# Side-chain swaps in a nanobody against an acylphosphatase

Target, an acylphosphatase from Verrucomicrobiota: MWVGGVEDWREKGQNCGMVAKRISYRGKVQGVGFRYSVRQIAEGFTISGHATNQPDGTVEVFLQGDREEVEGMEKEIGVSHLAGFIREANGKEVESVPGLKGFQIQ

Starting nanobody (VHH): QVQLQESGGGLVQAGGSLRLSCTTSGFSISGLPSSWFRQAPGEEREFVGRISWLGSFTRYADSVKGRFTISRDNAKNTFYLQMNSLKTEDTAVYYCAAVDLLSGEEYWGQGTQVTVSS

Computed backbone of the complex, before any changes:
């Protein structure tokens, strides 16, 4: 049993490490399984968030968690098979969302 | 179904090195993070480190940073924990573990004993 759920596999003792980042991905990113691949990658990280198709053809990815985890996941997306679909990625730190759990496709 | 098995444990003198292996089976393309934990007698299980699916991200407990390295060999469906500069405090049963966050299922190996003698 993974004792205590998701938080048990995190390194404990970090205070004020929660950050949130919104990244807009442009390119051939809709209709190609982009959002599902991001959710798959998120399984390797202690991350809450979502991946959302936008009306302008972009995918918005919201990542929330410890700073090392958020930065690490952003990097892993960029070295993954998704890199070939991305023409432009624009990220911005934003306010965290209290109580957000899991990673959703929207 | 994911199946995990640790190997490589044993007796080693302080200052020495040991490499643990965690072999996976039933692996899906959805990928699973791999974590190492350890538990000494009478103590709670302690996080040691984690490696992401693609291997570009690792994270370690402060107690082992700079001494332990996690790696992944996808061709062998195997994860490794390289332990250098071992201390008697590293004596524990070491477990590899994975979680499928989509299903919520947790997978644990049986454990391998590491004993560091002074």
């Amino acid at each position: 049993m993974w004792v205590g759920g998701v938080e048990d596999w995190r390194e404990k003792g970090q205070n004020c490490g929660m950050v949130a980042k919104r990244i807009s991905y442009r390119g051939k990113v809709q209709g190609v399984g982009f959002r599902y691949s991001v959710r798959q990658i998120a399984e390797g990280f202690t991350i809450s968030g979502h991946a959302t198709n936008q009306p302008d053809g972009t995918v918005e990815v919201f990542l929330q968690g410890d700073r090392e985890e958020v930065e690490g996941m952003e990097k892993e997306i960029g070295v993954s098979h998704l890199a070939g679909f991305i023409r432009e990625a624009n990220g911005k730190e934003v306010e965290s969302v209290p109580g957000l759990k899991g990673f959703q496709i929207q | 179904q994911v199946q995990l098995q640790e190997s490589g444990g044993g007796l080693v003198q302080a200052g020495g090195s040991l490499r643990l292996s965690c072999t996976t089976s039933g692996f899906s393309i959805s990928g699973l993070p791999s974590s190492w934990f350890r538990q000494a007698p009478g103590e709670e299980r302690e996080f040691v480190g984690r490696i992401s699916w693609l291997g570009s991200f690792t994270r370690y407990a402060d107690s082992v940073k700079g001494r332990f390295t996690i790696s992944r060999d996808n061709a062998k469906n195997t994860f490794y924990l390289q332990m250098n500069s071992l201390k008697t405090e590293d004596t524990a049963v070491y477990y590899c573990a994975a979680v499928d966050l989509l299903s919520g299922e947790e997978y644990w190996g049986q454990g391998t004993q590491v004993t560091v003698s002074s």

The site was largely helical. The target presented aromatic W9 and F45 alongside acidic E43, D66, E68, E69 and E76. All structures and binding outcomes here were computed, and none was measured.

Each step compared a variant with the reference, the best design up to that point. Swaps always refer to the binder, and numbering runs sequentially along each chain, without an antibody scheme.

## Step 1: R50→W

In CDR2, R50 lay against target W9 and formed a salt bridge with E69. Its swap to tryptophan was predicted to worsen binding greatly. No reliable pose emerged, perhaps because the bulky, neutral ring could not replace the charge pair.

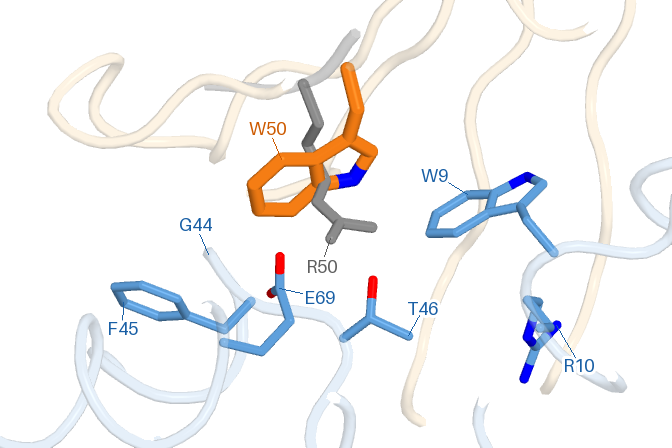
R50→W near target W9 and E69, with the old side chain gray, the new one orange and target residues blue. Only one of the repeated predictions is pictured each time, with dashes for its possible hydrogen bonds; the text goes by what most predictions agree on, which may be fewer bonds.

## Step 2: F57→R

F57, also in CDR2, rested on target F45, E68, E69 and G72. The arginine variant bound far worse in the model and could not be placed with confidence. Despite the nearby acids, positive charge apparently was no substitute for the ring.

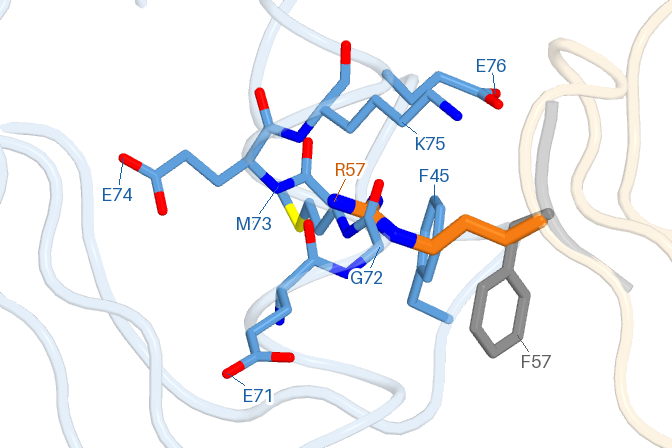
F57→R laid onto the reference pose, near target F45, G72 and E76.

## Step 3: S30→F + L32→H + F57→G

In CDR1, S30 grazed target Q40 and L32 grazed E43, while binder F57 covered the patch around target F45. The predicted verdict was strongly unfavorable, and the pose was uncertain. Removing the ring was a plausible cause, though the three swaps were not separated.

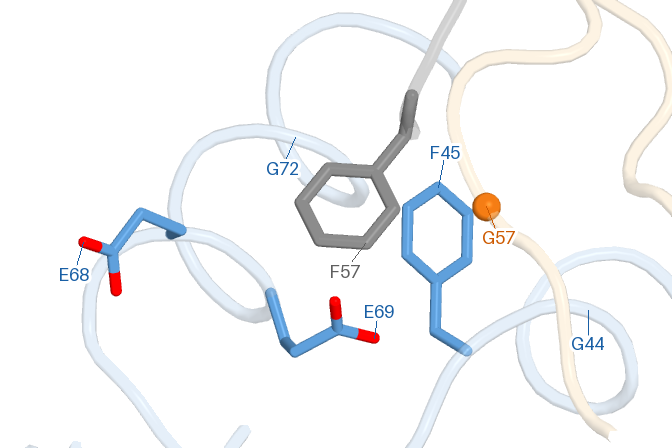
F57→G beside target F45, E68, E69 and G72.

## Step 4: F57→E

This swap put an acid where the ring had met target F45, E68, E69 and G72. It made predicted binding much weaker, leaving no dependable pose. Glutamate probably sacrificed packing while repelling the target's glutamates.

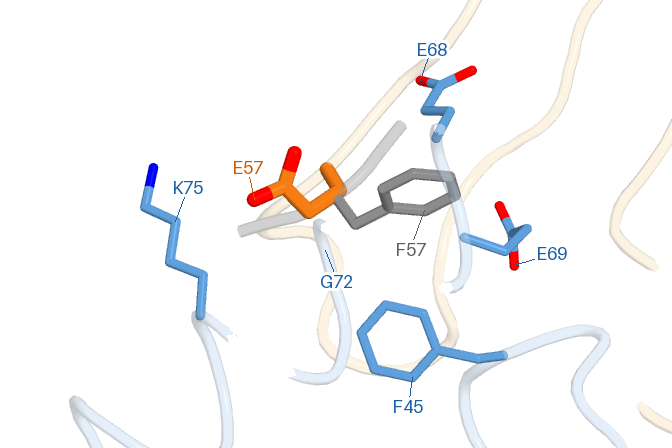
F57→E beside target F45, E68 and E69.

## Step 5: R50→F + L54→K + E106→F

R50 paired with target E69. L54 in CDR2 leaned on target E76 and S80, its backbone hydrogen-bonded to E76, and E106 in CDR3 brushed target W2 and G5. Together the swaps sharply lowered expected affinity, and no convincing complex formed. The lost salt bridge may have contributed.

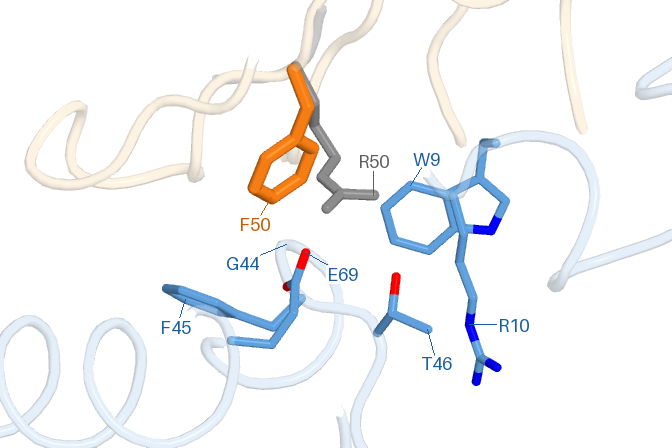
R50→F laid onto the reference pose, near target W9 and E69.

## Step 6: I29→Y + L32→Y + S52→R

In CDR1, I29 had no lasting contact and L32 hardly reached target E43. S52 in CDR2 sat against target F45 and hydrogen-bonded to E76. When the swaps were modeled, the complex was severely destabilized and its arrangement unclear. Arginine may have crowded the serine's space, although the tyrosines could also have mattered.

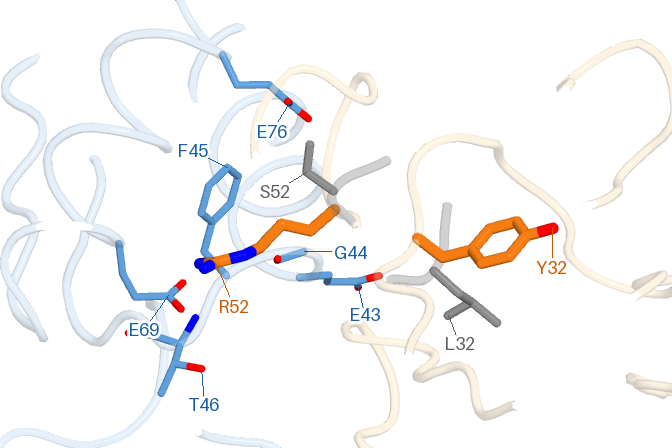
S52→R and L32→Y laid onto the reference pose, near target E43, F45 and E76.

## Step 7: I29→N + S52→K + S56→F

S52 and its CDR2 neighbor S56 both hydrogen-bonded to target E76, whereas I29 had no regular partner. This combination was predicted to worsen binding greatly. No pose could be trusted, but removing both hydroxyls from around one carboxylate was a possible explanation.

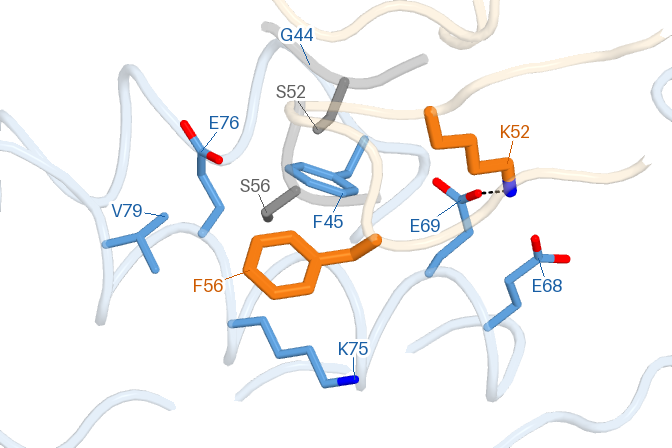
S52→K and S56→F near target F45, E76 and V79.

## Step 8: S56→G

S56 held target E76 through both backbone and side chain. The glycine variant bound worse in the model. G56 only skimmed target K75 and E76, suggesting that the lost hydrogen bonds mattered. Packing also changed elsewhere: binder S52 and W53 lost target F45 and Q40, while binder R59 and Y95 settled against target E68 and W2.

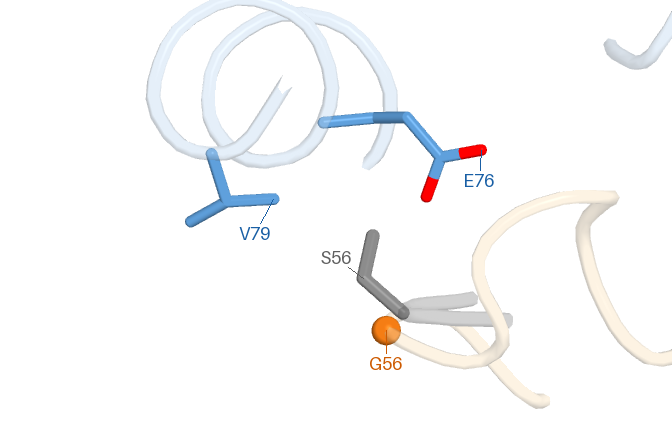
S56→G beside target E76 and V79.

## Step 9: S35→N

S35 in CDR1 made only faint contact with target W9. For asparagine, the predicted verdict was neutral. N35 met target V3, and binder L101 reached target A42, but these added contacts brought no evident benefit, and the swap was not kept.

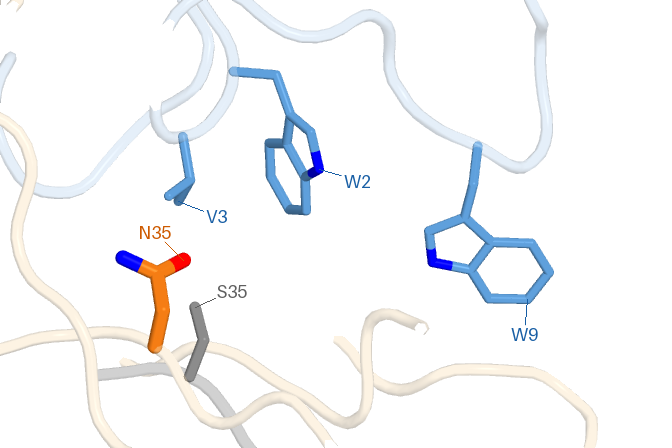
S35→N near target W2, V3 and W9.

## Step 10: S56→L

Leucine replaced the serine that was doubly hydrogen-bonded to target E76. The swap made predicted binding much weaker, with no well-defined pose. Like glycine, leucine lacks a hydroxyl, and its nonpolar bulk beside a carboxylate probably added a further cost.

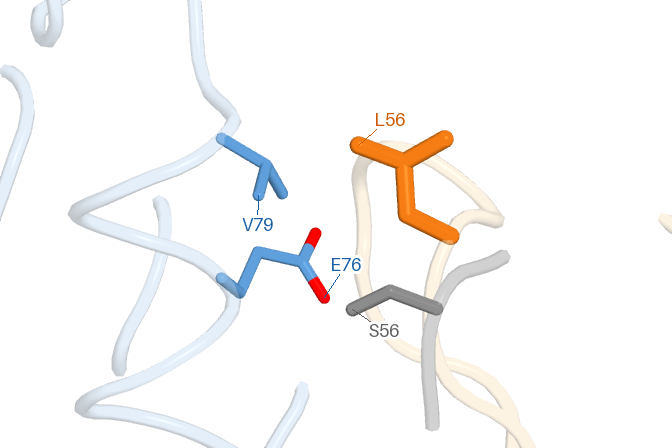
S56→L beside target E76 and V79.

## Step 11: L54→N

L54 lay against target E76 and S80 and made a backbone hydrogen bond to E76. Asparagine sharply lowered expected affinity and left the binder's position unresolved. Since asparagine offers the same backbone groups, the leucine side chain's packing probably mattered too.

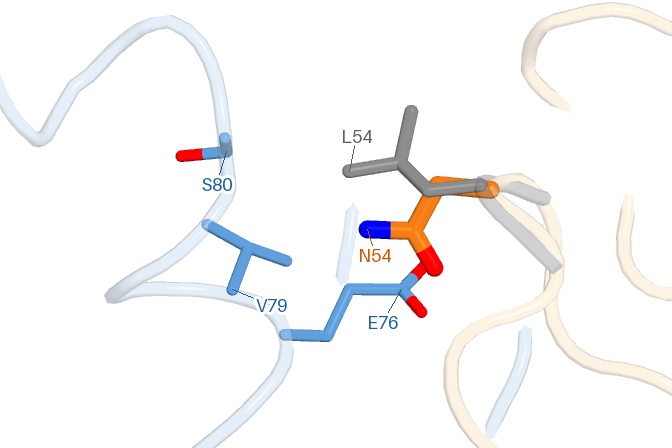
L54→N laid onto the reference pose, near target E76, V79 and S80.

## Step 12: P33→L + V99→D + L101→Y

P33 in CDR1 touched target G44, while V99 and L101 in CDR3 touched target W9 and E43, respectively. When the swaps were modeled, the complex was severely destabilized.

The binder shifted, bringing L33 and D99 against target V6 while Y101 stayed on E43. D99 formed a salt bridge with target R10 but also approached E7. That repulsion, or the loss of proline's rigidity, may have outweighed the new contacts.

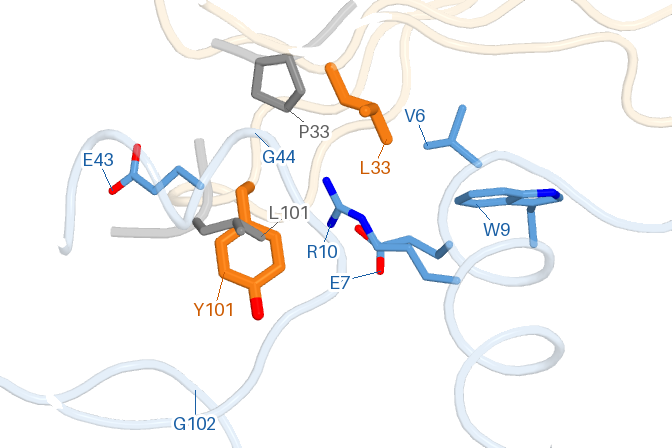
L101→Y and P33→L near target V6, W9, E43 and G44.

## Step 13: I29→P + S56→G + D100→R

I29 had no stable contact, S56 hydrogen-bonded to target E76, and D100 in CDR3 sat near the like charge of target E43. This combination was predicted to improve binding, and it replaced the starting design as the reference.

In a shifted pose, R100 lay against target E43, G56 grazed E76 and P29 remained unengaged. Binder L101 gained a backbone hydrogen bond to target E43 and contact with T46. Binder F37 reached target V6, while W53 lost target Q40 and I41. Because S56→G alone had hurt, relief of repulsion at position 100 was a plausible source of the gain, but its effect was not separated from the proline's.

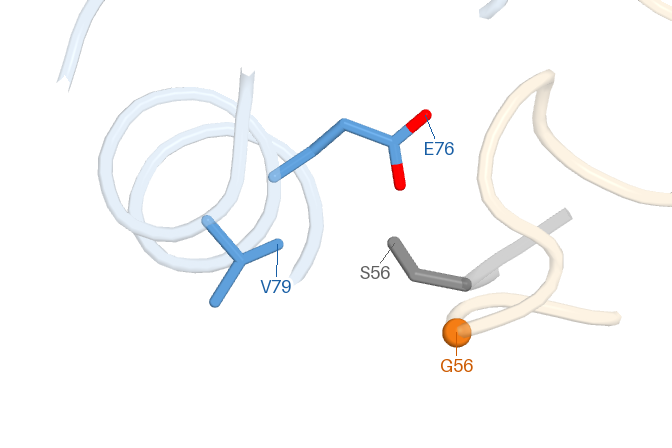
S56→G beside target E76 and V79.

## Step 14: R50→V

In the new reference, R50 touched target W9, paired with E69 and hydrogen-bonded to the G44 backbone. The valine variant bound far worse in the model. V50 made no consistent contact, and binder V99, L102 and S103 lost contacts with target W9, R39 and E43. Arginine's reach and charge seemed to support the wider interface.

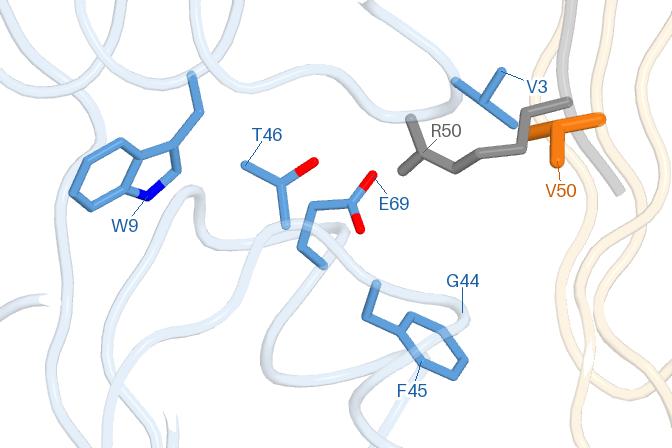
R50→V near target W9, G44 and E69.

## Step 15: W53→M

W53 in CDR2 now engaged the target only through a backbone hydrogen bond to E76. For methionine, the predicted verdict was favorable, and the variant became the reference. M53 kept that bond and nestled against target I41. Its flexible chain probably fitted the shifted pose better than the rigid ring had.

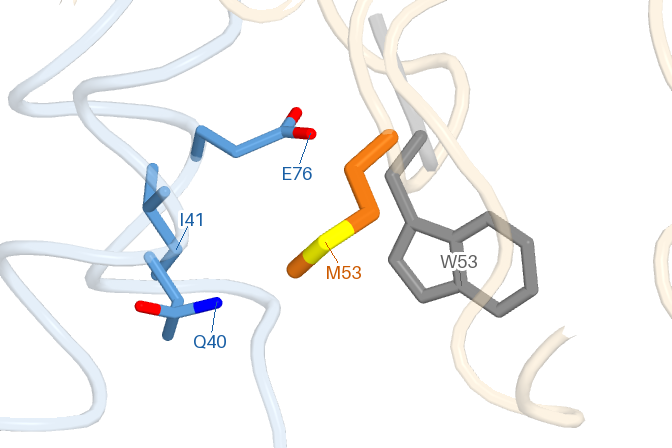
W53→M near target Q40, I41 and E76.

## Step 16: S103→Y

The backbone of S103 in CDR3 hydrogen-bonded to target E43. Tyrosine made predicted binding much weaker. Y103 scarcely reached target Y36, binder R100 left target E43, and L101 lost both its contact with target W9 and a backbone-to-backbone bond with E43. Although binder W108 gained target G5, the large ring probably displaced CDR3.

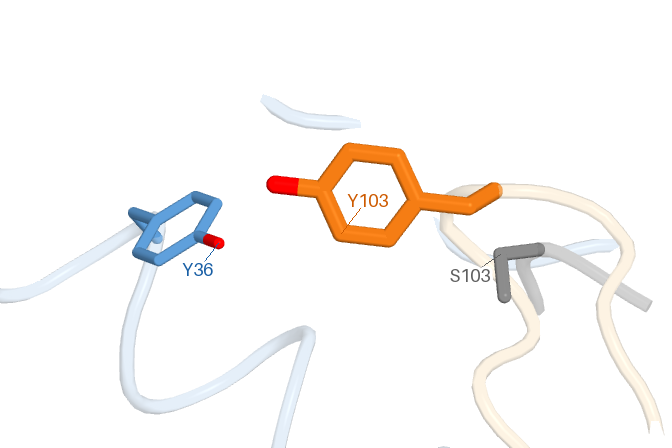
S103→Y near target Y36, with the old binder laid onto the new pose.

## Step 17: F57→R

F57 still covered target F45, E68, E69 and G72 in the updated reference. Arginine sharply lowered expected affinity and again gave no credible pose. The gains elsewhere apparently had not made the ring dispensable.

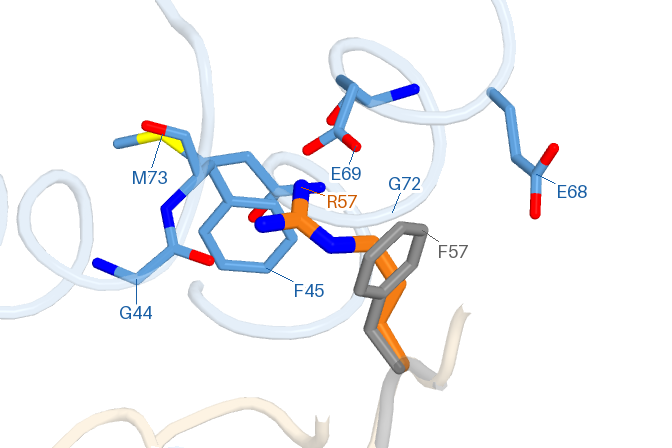
F57→R laid onto the reference pose, near target F45, E68, E69 and G72.

## Step 18: G56→S

In this reference, G56 bonded to target E76 through its backbone alone. When serine was modeled, the complex was stabilized, and the variant became the reference. S56 kept the backbone bond and added one from its side chain. Together with step 8, this pointed to the hydroxyl as useful in both backgrounds.

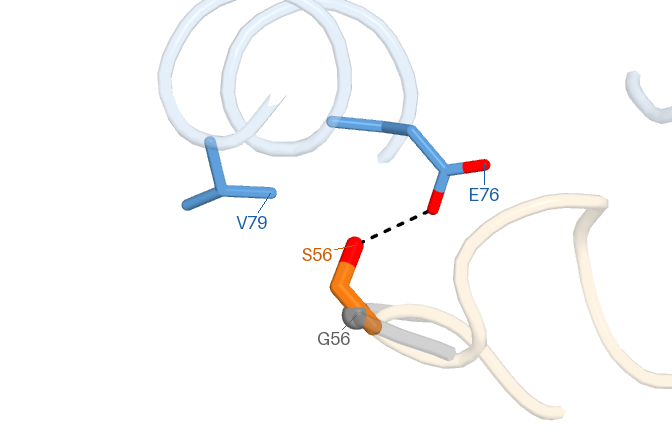
G56→S beside target E76 and V79.

## Step 19: R50→P + R59→T + E106→T

R50 engaged target W9, G44 and E69, and R59 in CDR2 formed salt bridges with target D66, E68 and E69. Binder E106 brushed target V3 and V6. The predicted verdict was strongly unfavorable, with no reliable pose. Losing both arginines probably left the acidic patch unpaired, and proline may also have strained the backbone.

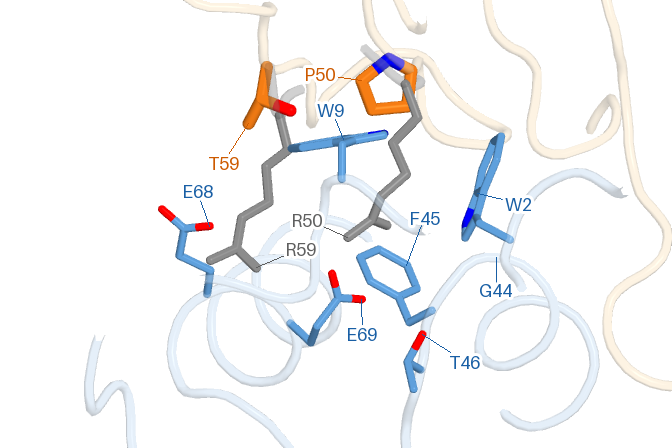
R50→P and R59→T near target W9, E68 and E69.

## What the predictions favor

The best design overall came from step 18: QVQLQESGGGLVQAGGSLRLSCTTSGFSPSGLPSSWFRQAPGEEREFVGRISMLGSFTRYADSVKGRFTISRDNAKNTFYLQMNSLKTEDTAVYYCAAVRLLSGEEYWGQGTQVTVSS

It differed from the start by I29→P + W53→M + D100→R and was predicted to bind far better, with a confidently modeled interface.

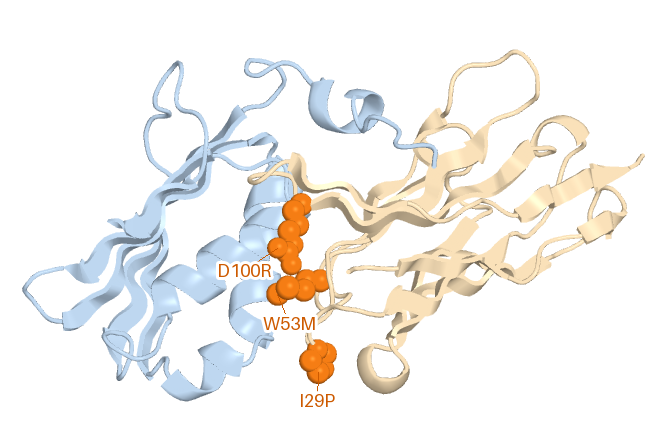
The final complex, with the target pale blue, the binder pale orange and side chains that differ from the start as orange spheres.

The predictions favored a CDR2 that combined charge with close packing. Binder R50 and R59 paired with the acidic patch around target E69, while aromatic F57 covered target F45 and G72. Small hydroxyl side chains at binder 52 and 56 joined the backbones of 53, 54 and 56 in holding target E76. Hydrophobic M53 met target I41, and L54 met target V79 and S80.

In CDR3, the favored arrangement surrounded target E43 with binder R100 and backbone hydrogen bonds from L101, L102 and a small S103, with both leucines packing broadly. Framework aromatics completed the interface, with binder F37 and F47 on target W9 and W108 on target W2, though no swap tested them.

The predictions argued against replacing binder R50 or F57, making position 54 polar, or adding bulk at 56 or 103. Less directly, they disfavored long basic side chains at 52 and an acid at 100. Even on this acidic surface, positive charge appeared useful only where it preserved the packing and hydrogen bonds.